A tryptophan stands out from a short helix of an acyltransferase from Cryobacterium gelidum, flanked by other hydrophobic side chains and an arginine. This surface is the target of a 75-residue minibinder with three helices. All structures and binding effects described here come from computation rather than measurement.

Target sequence: MLCPIHSWRIQSLKLFGAEIGPGVTVYHGLKARGARRISIGARTSIGDAATLDGRGGLSIGKDVNFSSEVQVWTAQHDWKSADFAYSDAPVRIGDRCWLGPRVIVLPGTTIGEGTVVAAGAVAKGNLEPFCLYGGVPAKKLGERPRNIDYQLDGSRSKLWWW

Starting binder: DDDDDDYYDDEEGAKIRKERMIAVARTGLEMLKKYSDNERLIRAAERFLEEVQAAPADEAAKVYRRWFKAIDAAA

A model of the two together, with the target as the first chain:
């Protein structure tokens, strides 16, 4: 059985309007904004100290893994505007993605199914499915097998992205 | 905080939302009492429930978010 605080986190997010699929795990320290515009697909795991900004619309697919301290931003203020104008753009993260520790996802980003974003990367734009991206700004570093079959809940060494 | 969407239809809507917040907090406390032996955390969750219940309906969401953030950090 998961820690009672875990269930409470999920129910609190739903209370504020998020759509959360079955089997989702959210670790401690989550900062969420605009929960009514956040959706998280089944079995997805959100690592500790994450930031989920749903103000511009945030969709996270099924079986996604966020490592620690991942930040997803869907809103920002325009630094060139004299009045710091607000702007937003949706973020979409496809099924079976893996975001490494301290990855930052910027407004308007789409991350295709099965893509891995390396630790510390800053993702912006349209990241192709079944690829490895890394760096600041993140660039395509390689391709992955499209038929990745793994389980998030217990596999220690079945991930094949060497 | 920055996009605190206090969802107020009217006084009846705010009261309904507050009652839902209370229900979620009460269930969280019951689960802690059932499956945890962290007495300090359980007492904090009891205070949380009391604070949400005491809050005016139009302030309940801010109270809930503030206290839950504190509970989550202590766990």
């Amino acid at each position: 059985m998961l820690c009672p605080i875990h269930s409470w986190r999920i129910q609190s997010l739903k209370l504020f309007g998020a759509e959360i699929g079955p089997g989702v795990t959210v670790y401690h320290g989550l900062k969420a904004r605009g929960a009514r515009r956040i959706s998280i697909g089944a079995r997805t795991s959100i690592g500790d100290a994450a930031t989920l900004d749903g103000r511009g619309g945030l969709s996270i697919g099924k079986d996604v893994n966020f490592s620690s301290e991942v930040q997803v931003w869907t809103a920002q203020h325009d630094w060139k505007s004299a009045d710091f104008a607000y702007s937003d753009a949706p973020v979409r993260i496809g099924d079976r993605c893996w975001l490494g520790p301290r990855v930052i996802v910027l407004p308007g980003t789409t991350i295709g199914e099965g893509t891995v974003v390396a630790a510390g990367a800053v993702a912006k734009g349209n990241l192709e499915p079944f690829c490895l991206y890394g760096g600041v700004p993140a660039k395509k570093l390689g391709e992955r097998p499209r038929n990745i079959d793994y389980q998030l809940d217990g596999s220690r060494s079945k991930l094949w992205w060497w | 905080d920055d996009d605190d969407d206090d969802y107020y239809d009217d006084e009846e809507g705010a009261k309904i939302r507050k009652e839902r917040m209370i229900a979620v907090a009460r269930t969280g406390l019951e689960m802690l009492k059932k499956y945890s032996d962290n007495e300090r955390l359980i007492r904090a969750a009891e205070r949380f429930l009391e604070e949400v219940q005491a809050a005016p309906a139009d302030e309940a969401a801010k109270v809930y978010r503030r206290w839950f953030k504190a509970i989550d950090a202590a766990a």

In the starting model, the target's Trp8 lies among binder residues Leu32, Ala45, Phe48, Tyr64 and Phe68. The target's Pro4 and Ile5 sit to one side of it, Leu15 and Phe16 to the other, and Arg9 and Ser12 close by. All mutations are in the binder, and each mutant is built from and compared with the incumbent, the best design so far.

## Mutant 1: positions 17 and 31

R17F and M31Q both lie in helix 1, where Arg17 has no lasting contact with the target and Met31 rests on its Pro4. On evaluation, this mutant is predicted to bind far more strongly than the starting design, and it becomes the incumbent.

Phe17 lies against the target's Leu15 and Phe16, while Gln31 makes no steady contact. The binder's Tyr7 also reaches Phe16, which Met21 leaves. Covering this hydrophobic patch with an aromatic ring is a plausible source of the gain, although neither mutation is tested alone.

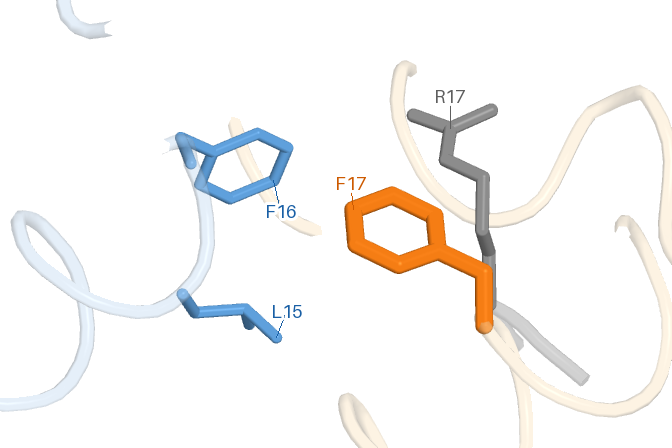
R17F beside the target's Leu15 and Phe16, with the old side chain in gray, the new one in orange and target residues in blue. Each close-up shows one of several predicted models, with close polar atoms joined by dashes; the description keeps to bonds found in a majority of the models.

## Mutant 2: positions 25, 68 and 75

A25I, F68S and A75W come together. Ala25 in helix 1 grazes the target's Trp8, Phe68 in helix 3 lies against Trp8 and Arg9, and the terminal Ala75 touches Ile5. The predicted outcome is a large loss of affinity.

Trp75 reaches the target's Cys3 and Ile5, and Ile25 still only grazes Trp8. Ser68 scarcely meets Ser12, and the binder's Tyr64 loses its hydrogen bond to Trp8. Removing a ring from beside the tryptophan may be the main cost.

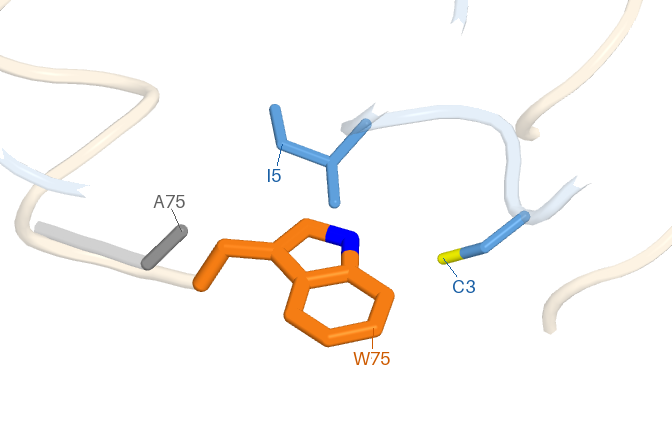
A75W with the target's Cys3 and Ile5.

## Mutant 3: positions 29 and 61

L29V shortens a helix 1 residue at the fringe of the target's Trp8, and A61D charges a helix 3 residue that touches Phe16. With these mutations, the complex is expected to form about as readily, so the incumbent stays.

Both positions keep their contacts, and the binder's N-terminal aspartates gain others with the target's Arg33 and Arg36. These additions bring no evident net benefit, perhaps because they are exposed to water.

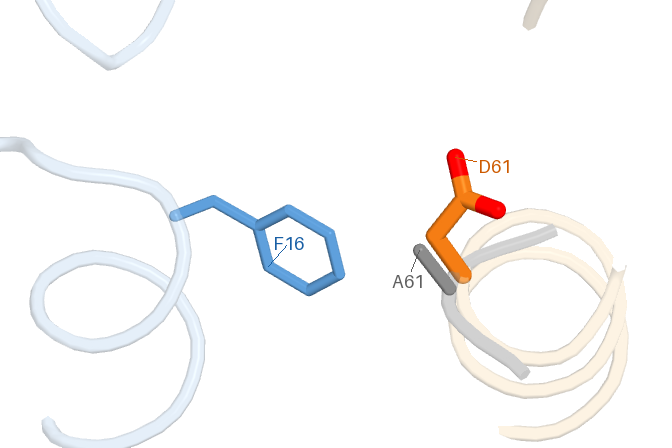
A61D next to the target's Phe16.

## Mutant 4: position 68

F68H exchanges the ring lying against the target's Trp8 and Arg9 for a smaller, polar one. Applied to this incumbent, it is predicted to be highly detrimental to binding.

The model finds no reliable placement for the mutant, so its contacts cannot be read. With its present neighbors, histidine apparently cannot stand in for phenylalanine.

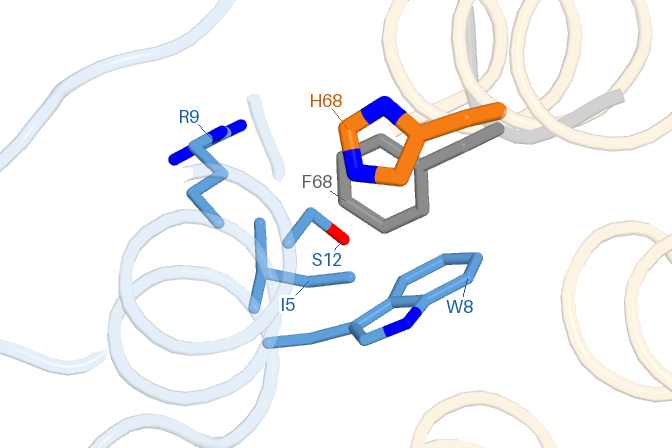
F68H with the target's Ile5, Trp8, Arg9 and Ser12.

## Mutant 5: positions 25, 68 and 71

A25F, F68M and I71L surround the target's Trp8. Phe68 contacts it directly, Ala25 marginally, and Ile71 in helix 3 brushes both it and Ile5. I read the prediction as a large loss for binding.

The docked arrangement is again uncertain. Crowding at position 25 or the missing ring at 68 could be responsible, but the effects cannot be separated.

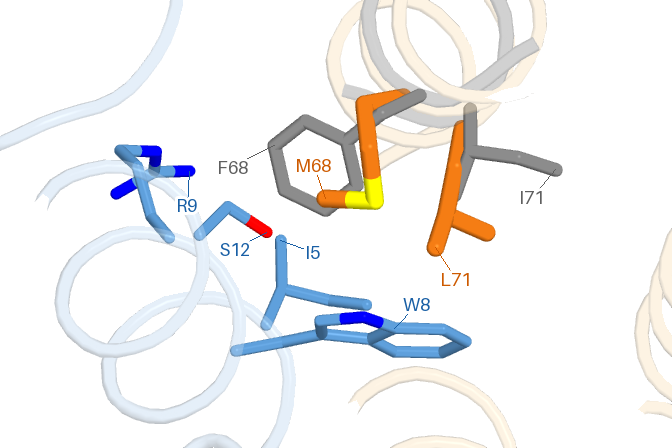
F68M and I71L with the target's Ile5, Trp8, Arg9 and Ser12.

## Mutant 6: positions 68 and 71

F68N and I71M replace the ring against the target's Trp8 and Arg9 and the light contact with Ile5 and Trp8. Modeling suggests that the binder loses much of its affinity.

No dependable complex emerges. Asparagine, like serine, may offer too little surface to cover the tryptophan.

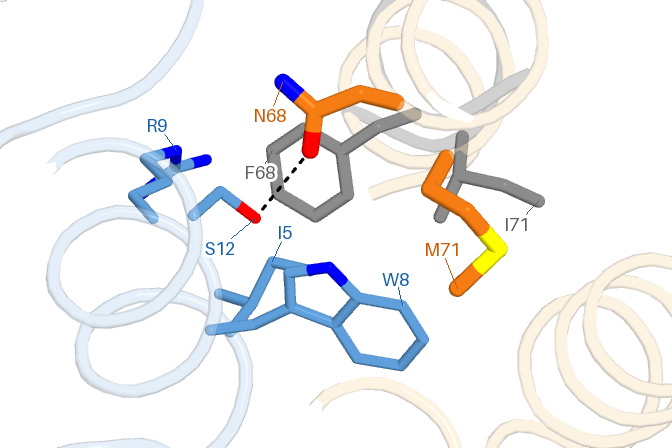
F68N and I71M with the target's Ile5, Trp8, Arg9 and Ser12.

## Mutant 7: positions 20 and 65

R20A removes a helix 1 side chain that skims the target's Leu15, and R65Y replaces a helix 3 arginine lying along Phe16. When evaluated, this mutant is predicted to bind far more weakly than the incumbent.

Ala20 remains marginal, and Tyr65 leaves Phe16 for a faint contact with the target's Ala32. Arginine's long, flexible chain may cover Phe16 in a way that a rigid ring here cannot.

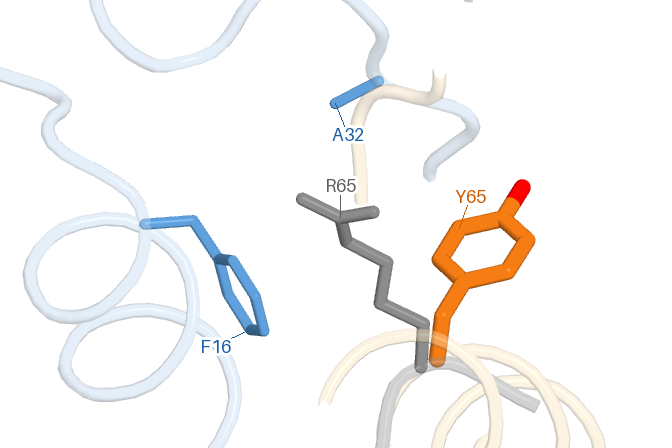
R65Y with the target's Phe16 and Ala32.

## Mutant 8: positions 7 and 72

Y7E alters a loop residue resting on the target's Phe16, and D72S a well-connected residue of helix 3. Asp72 forms a salt bridge with the target's Arg9, touches His28 and hydrogen-bonds to the backbone of Gly29. The forecast is a large drop in affinity.

Glu7 only brushes the target's Arg36. Ser72 hydrogen-bonds to Arg9, and the binder's Phe68 gains contact with Ser12. Uncovering Phe16 and trading the salt bridge for neutral hydrogen bonds may both contribute.

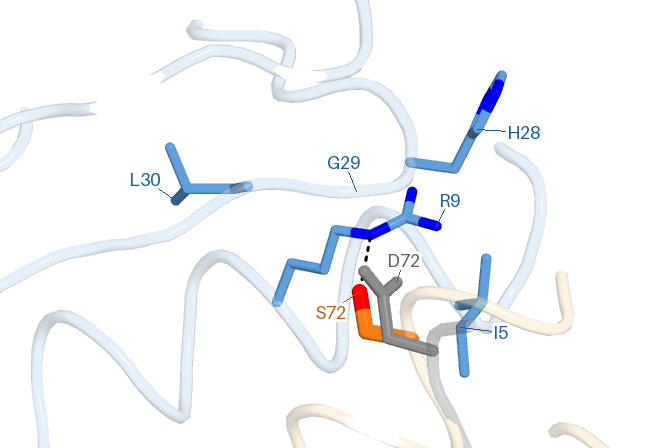
D72S with the target's Ile5, Arg9, His28, Gly29 and Leu30.

## Mutant 9: positions 3 and 72

D3L changes a loop residue that skirts the target's Gly34 and Arg36, while D72Q replaces the salt-bridge partner of Arg9. If the binder takes both, the complex is predicted to form far less readily.

Gln72 touches and hydrogen-bonds to Arg9. Leu3 reaches the target's Phe16 and pairs backbones with Ala32, but the binder's Tyr7 and Ala61 lose Phe16. The rearranged loop may displace better contacts than it supplies.

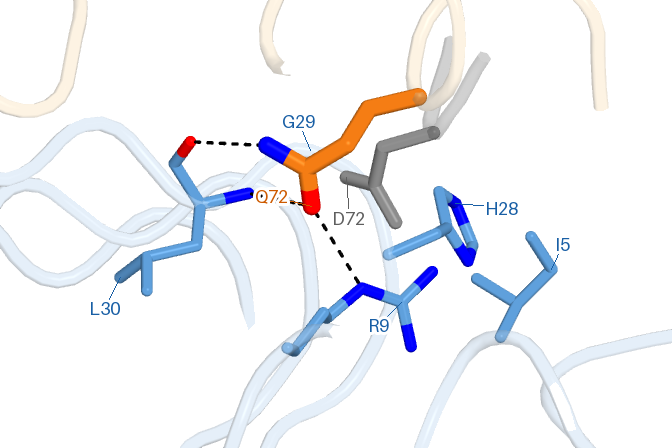
D72Q with the target's Ile5, Arg9, His28, Gly29 and Leu30.

## Mutant 10: position 48

F48L trims a helix 2 side chain that lies against the target's Trp8. In this binder it is predicted to be beneficial, and the mutant becomes the incumbent.

Leu48 keeps the Trp8 contact, and the binder's Leu41 now meets the target's Ile5. The smaller hydrophobic residue probably lets helix 2 settle more closely against the target.

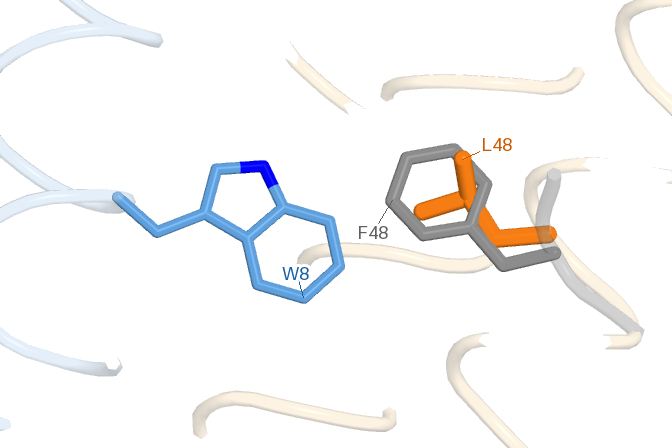
F48L against the target's Trp8.

## Mutant 11: position 6

D6V removes a charge from the N-terminal loop, where Asp6 hardly reaches the target's Arg36. As I see the prediction, it makes little difference to binding, and it is not kept.

Val6 hydrogen-bonds to Arg36 through its backbone, which suggests that the side chain matters little.

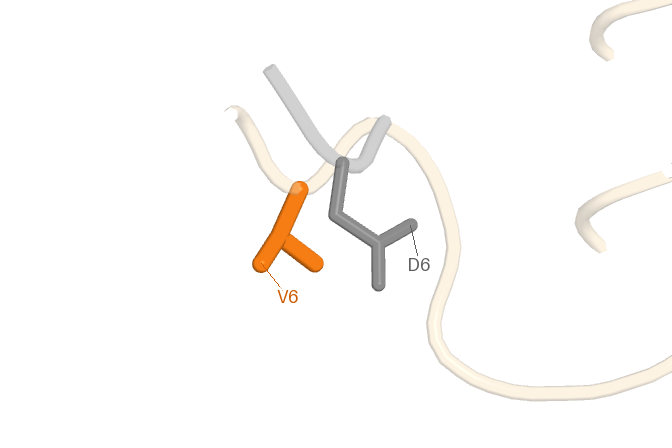
D6V, with no target residue near enough to be drawn.

## Mutant 12: positions 6 and 21

D6S changes the same marginal loop residue, and M21F enlarges a helix 1 residue in contact with the target's Leu15. Modeling indicates a steep fall in affinity.

Ser6 stays marginal. Phe21 covers the target's Leu15 and Phe16, but the binder's Phe17 loses both, and Tyr7 loses a hydrogen bond to the Phe16 backbone. The two binder phenylalanines seem to compete for one patch.

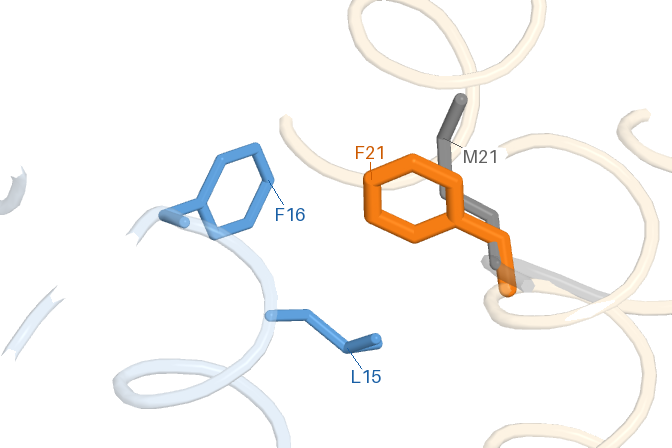
M21F with the target's Leu15 and Phe16.

## Mutant 13: positions 40, 45 and 68

R40E and A45G in helix 2 accompany F68H. Arg40 has no stable target contact, Ala45 touches the target's Trp8, and Phe68 touches Trp8 and Arg9. Evaluation predicts much weaker binding than for the incumbent.

His68 retains those contacts and hydrogen-bonds to the target's Ser12, while Glu40 stays clear. Gly45 nearly loses Trp8, and the binder's Leu41 leaves Ile5. Glycine may loosen helix 2, though F68H alone was also unfavorable in an earlier incumbent.

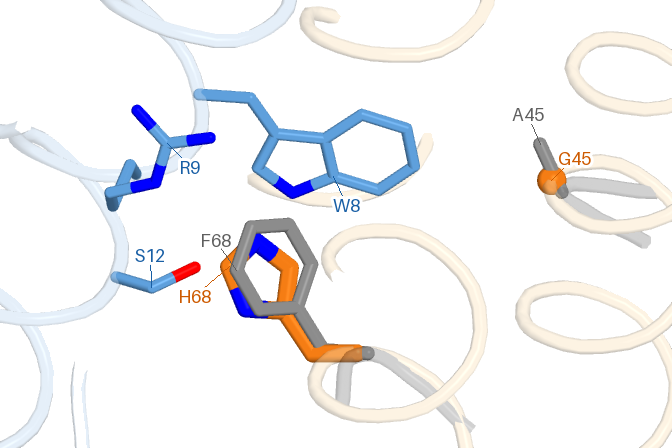
F68H and A45G with the target's Trp8, Arg9 and Ser12.

## Mutant 14: positions 68, 71 and 72

F68H, I71L and D72M remodel the end of helix 3. Phe68 lies against the target's Trp8 and Arg9, Ile71 brushes Ile5 and Trp8, and Asp72 engages Arg9, His28 and Gly29. The predicted outcome is a gain of affinity, and all three mutations enter the incumbent.

His68 contacts Trp8 and hydrogen-bonds to Ser12. Leu71 now sits firmly against Ile5 and Trp8, and Met72 spans Ile5 and Arg9. Added hydrophobic contact may compensate for both the salt bridge and the phenylalanine. F68H and I71L each appeared in poorer mutants, so the credit belongs to the combination.

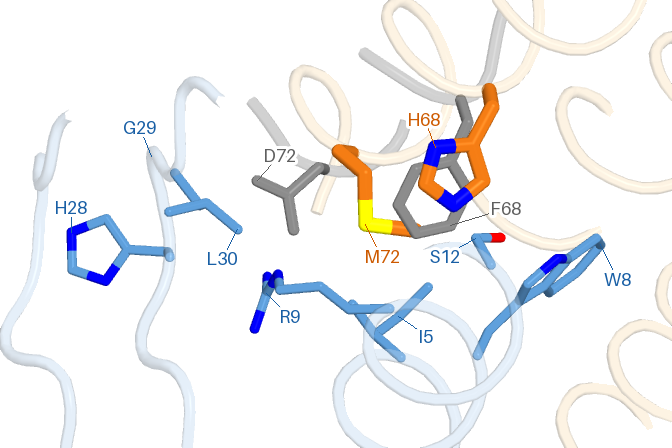
D72M and F68H with the target's Ile5, Trp8, Arg9, Ser12, His28, Gly29 and Leu30.

## Mutant 15: positions 6, 15 and 62

D6V returns with K15R in helix 1 and K62R in helix 3. Asp6 grazes the target's Arg36, and neither lysine has a steady contact. With these mutations, the complex is expected to form about as readily, and the incumbent stands.

The Val6 backbone again bonds to Arg36. Both new arginines preserve charge and stay off the interface, consistent with the lack of effect.

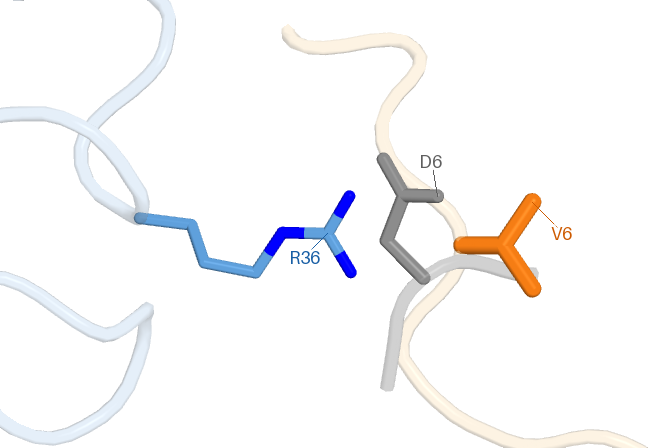
D6V near the target's Arg36.

## Mutant 16: positions 8 and 70

Y8F in the binder's loop and A70I in helix 3 alter residues without persistent target contacts. Together they are predicted to be detrimental to binding.

Neither new residue engages the target, so the contacts leave this loss unexplained.

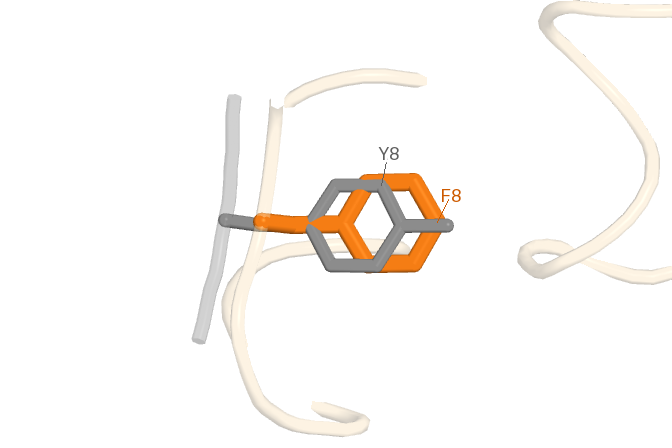
Y8F, with no target residue within drawing range.

## What the target favors

The best design is mutant 14, which carries R17F, M31Q, F48L, F68H, I71L and D72M. Its interface is modeled with confidence, and it is predicted to bind far more strongly than the starting design.

Final binder: DDDDDDYYDDEEGAKIFKERMIAVARTGLEQLKKYSDNERLIRAAERLLEEVQAAPADEAAKVYRRWHKALMAAA

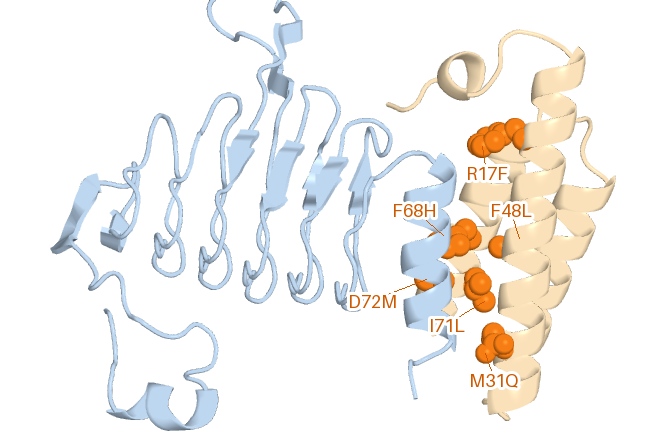
The final complex, with the target in pale blue, the binder in pale orange and side chains that differ from the start as orange spheres.

The predictions favor a close, mostly hydrophobic enclosure of the target's Trp8 by binder residues Leu32, Ala45, Leu48 and Leu71, with Tyr64 hydrogen-bonding to Trp8 and Ser12. Position 68 appears to need a ring: phenylalanine, or histidine when accompanied by Leu71 and Met72. Position 72 suits either aspartate paired with the target's Arg9 or, in that same combination, methionine reaching Ile5. At the target's Leu15 and Phe16, the favored cover comes from the binder's Phe17 and Tyr7, supported by Met21, Tyr64 and Arg65.

The predictions discourage, though only from combined mutations, serine or asparagine at binder position 68, serine or glutamine at 72, glycine at 45, and added rings at 21 or 65. Extra contacts between the N-terminal loop and the target's Arg33 or Arg36 bring no predicted gain.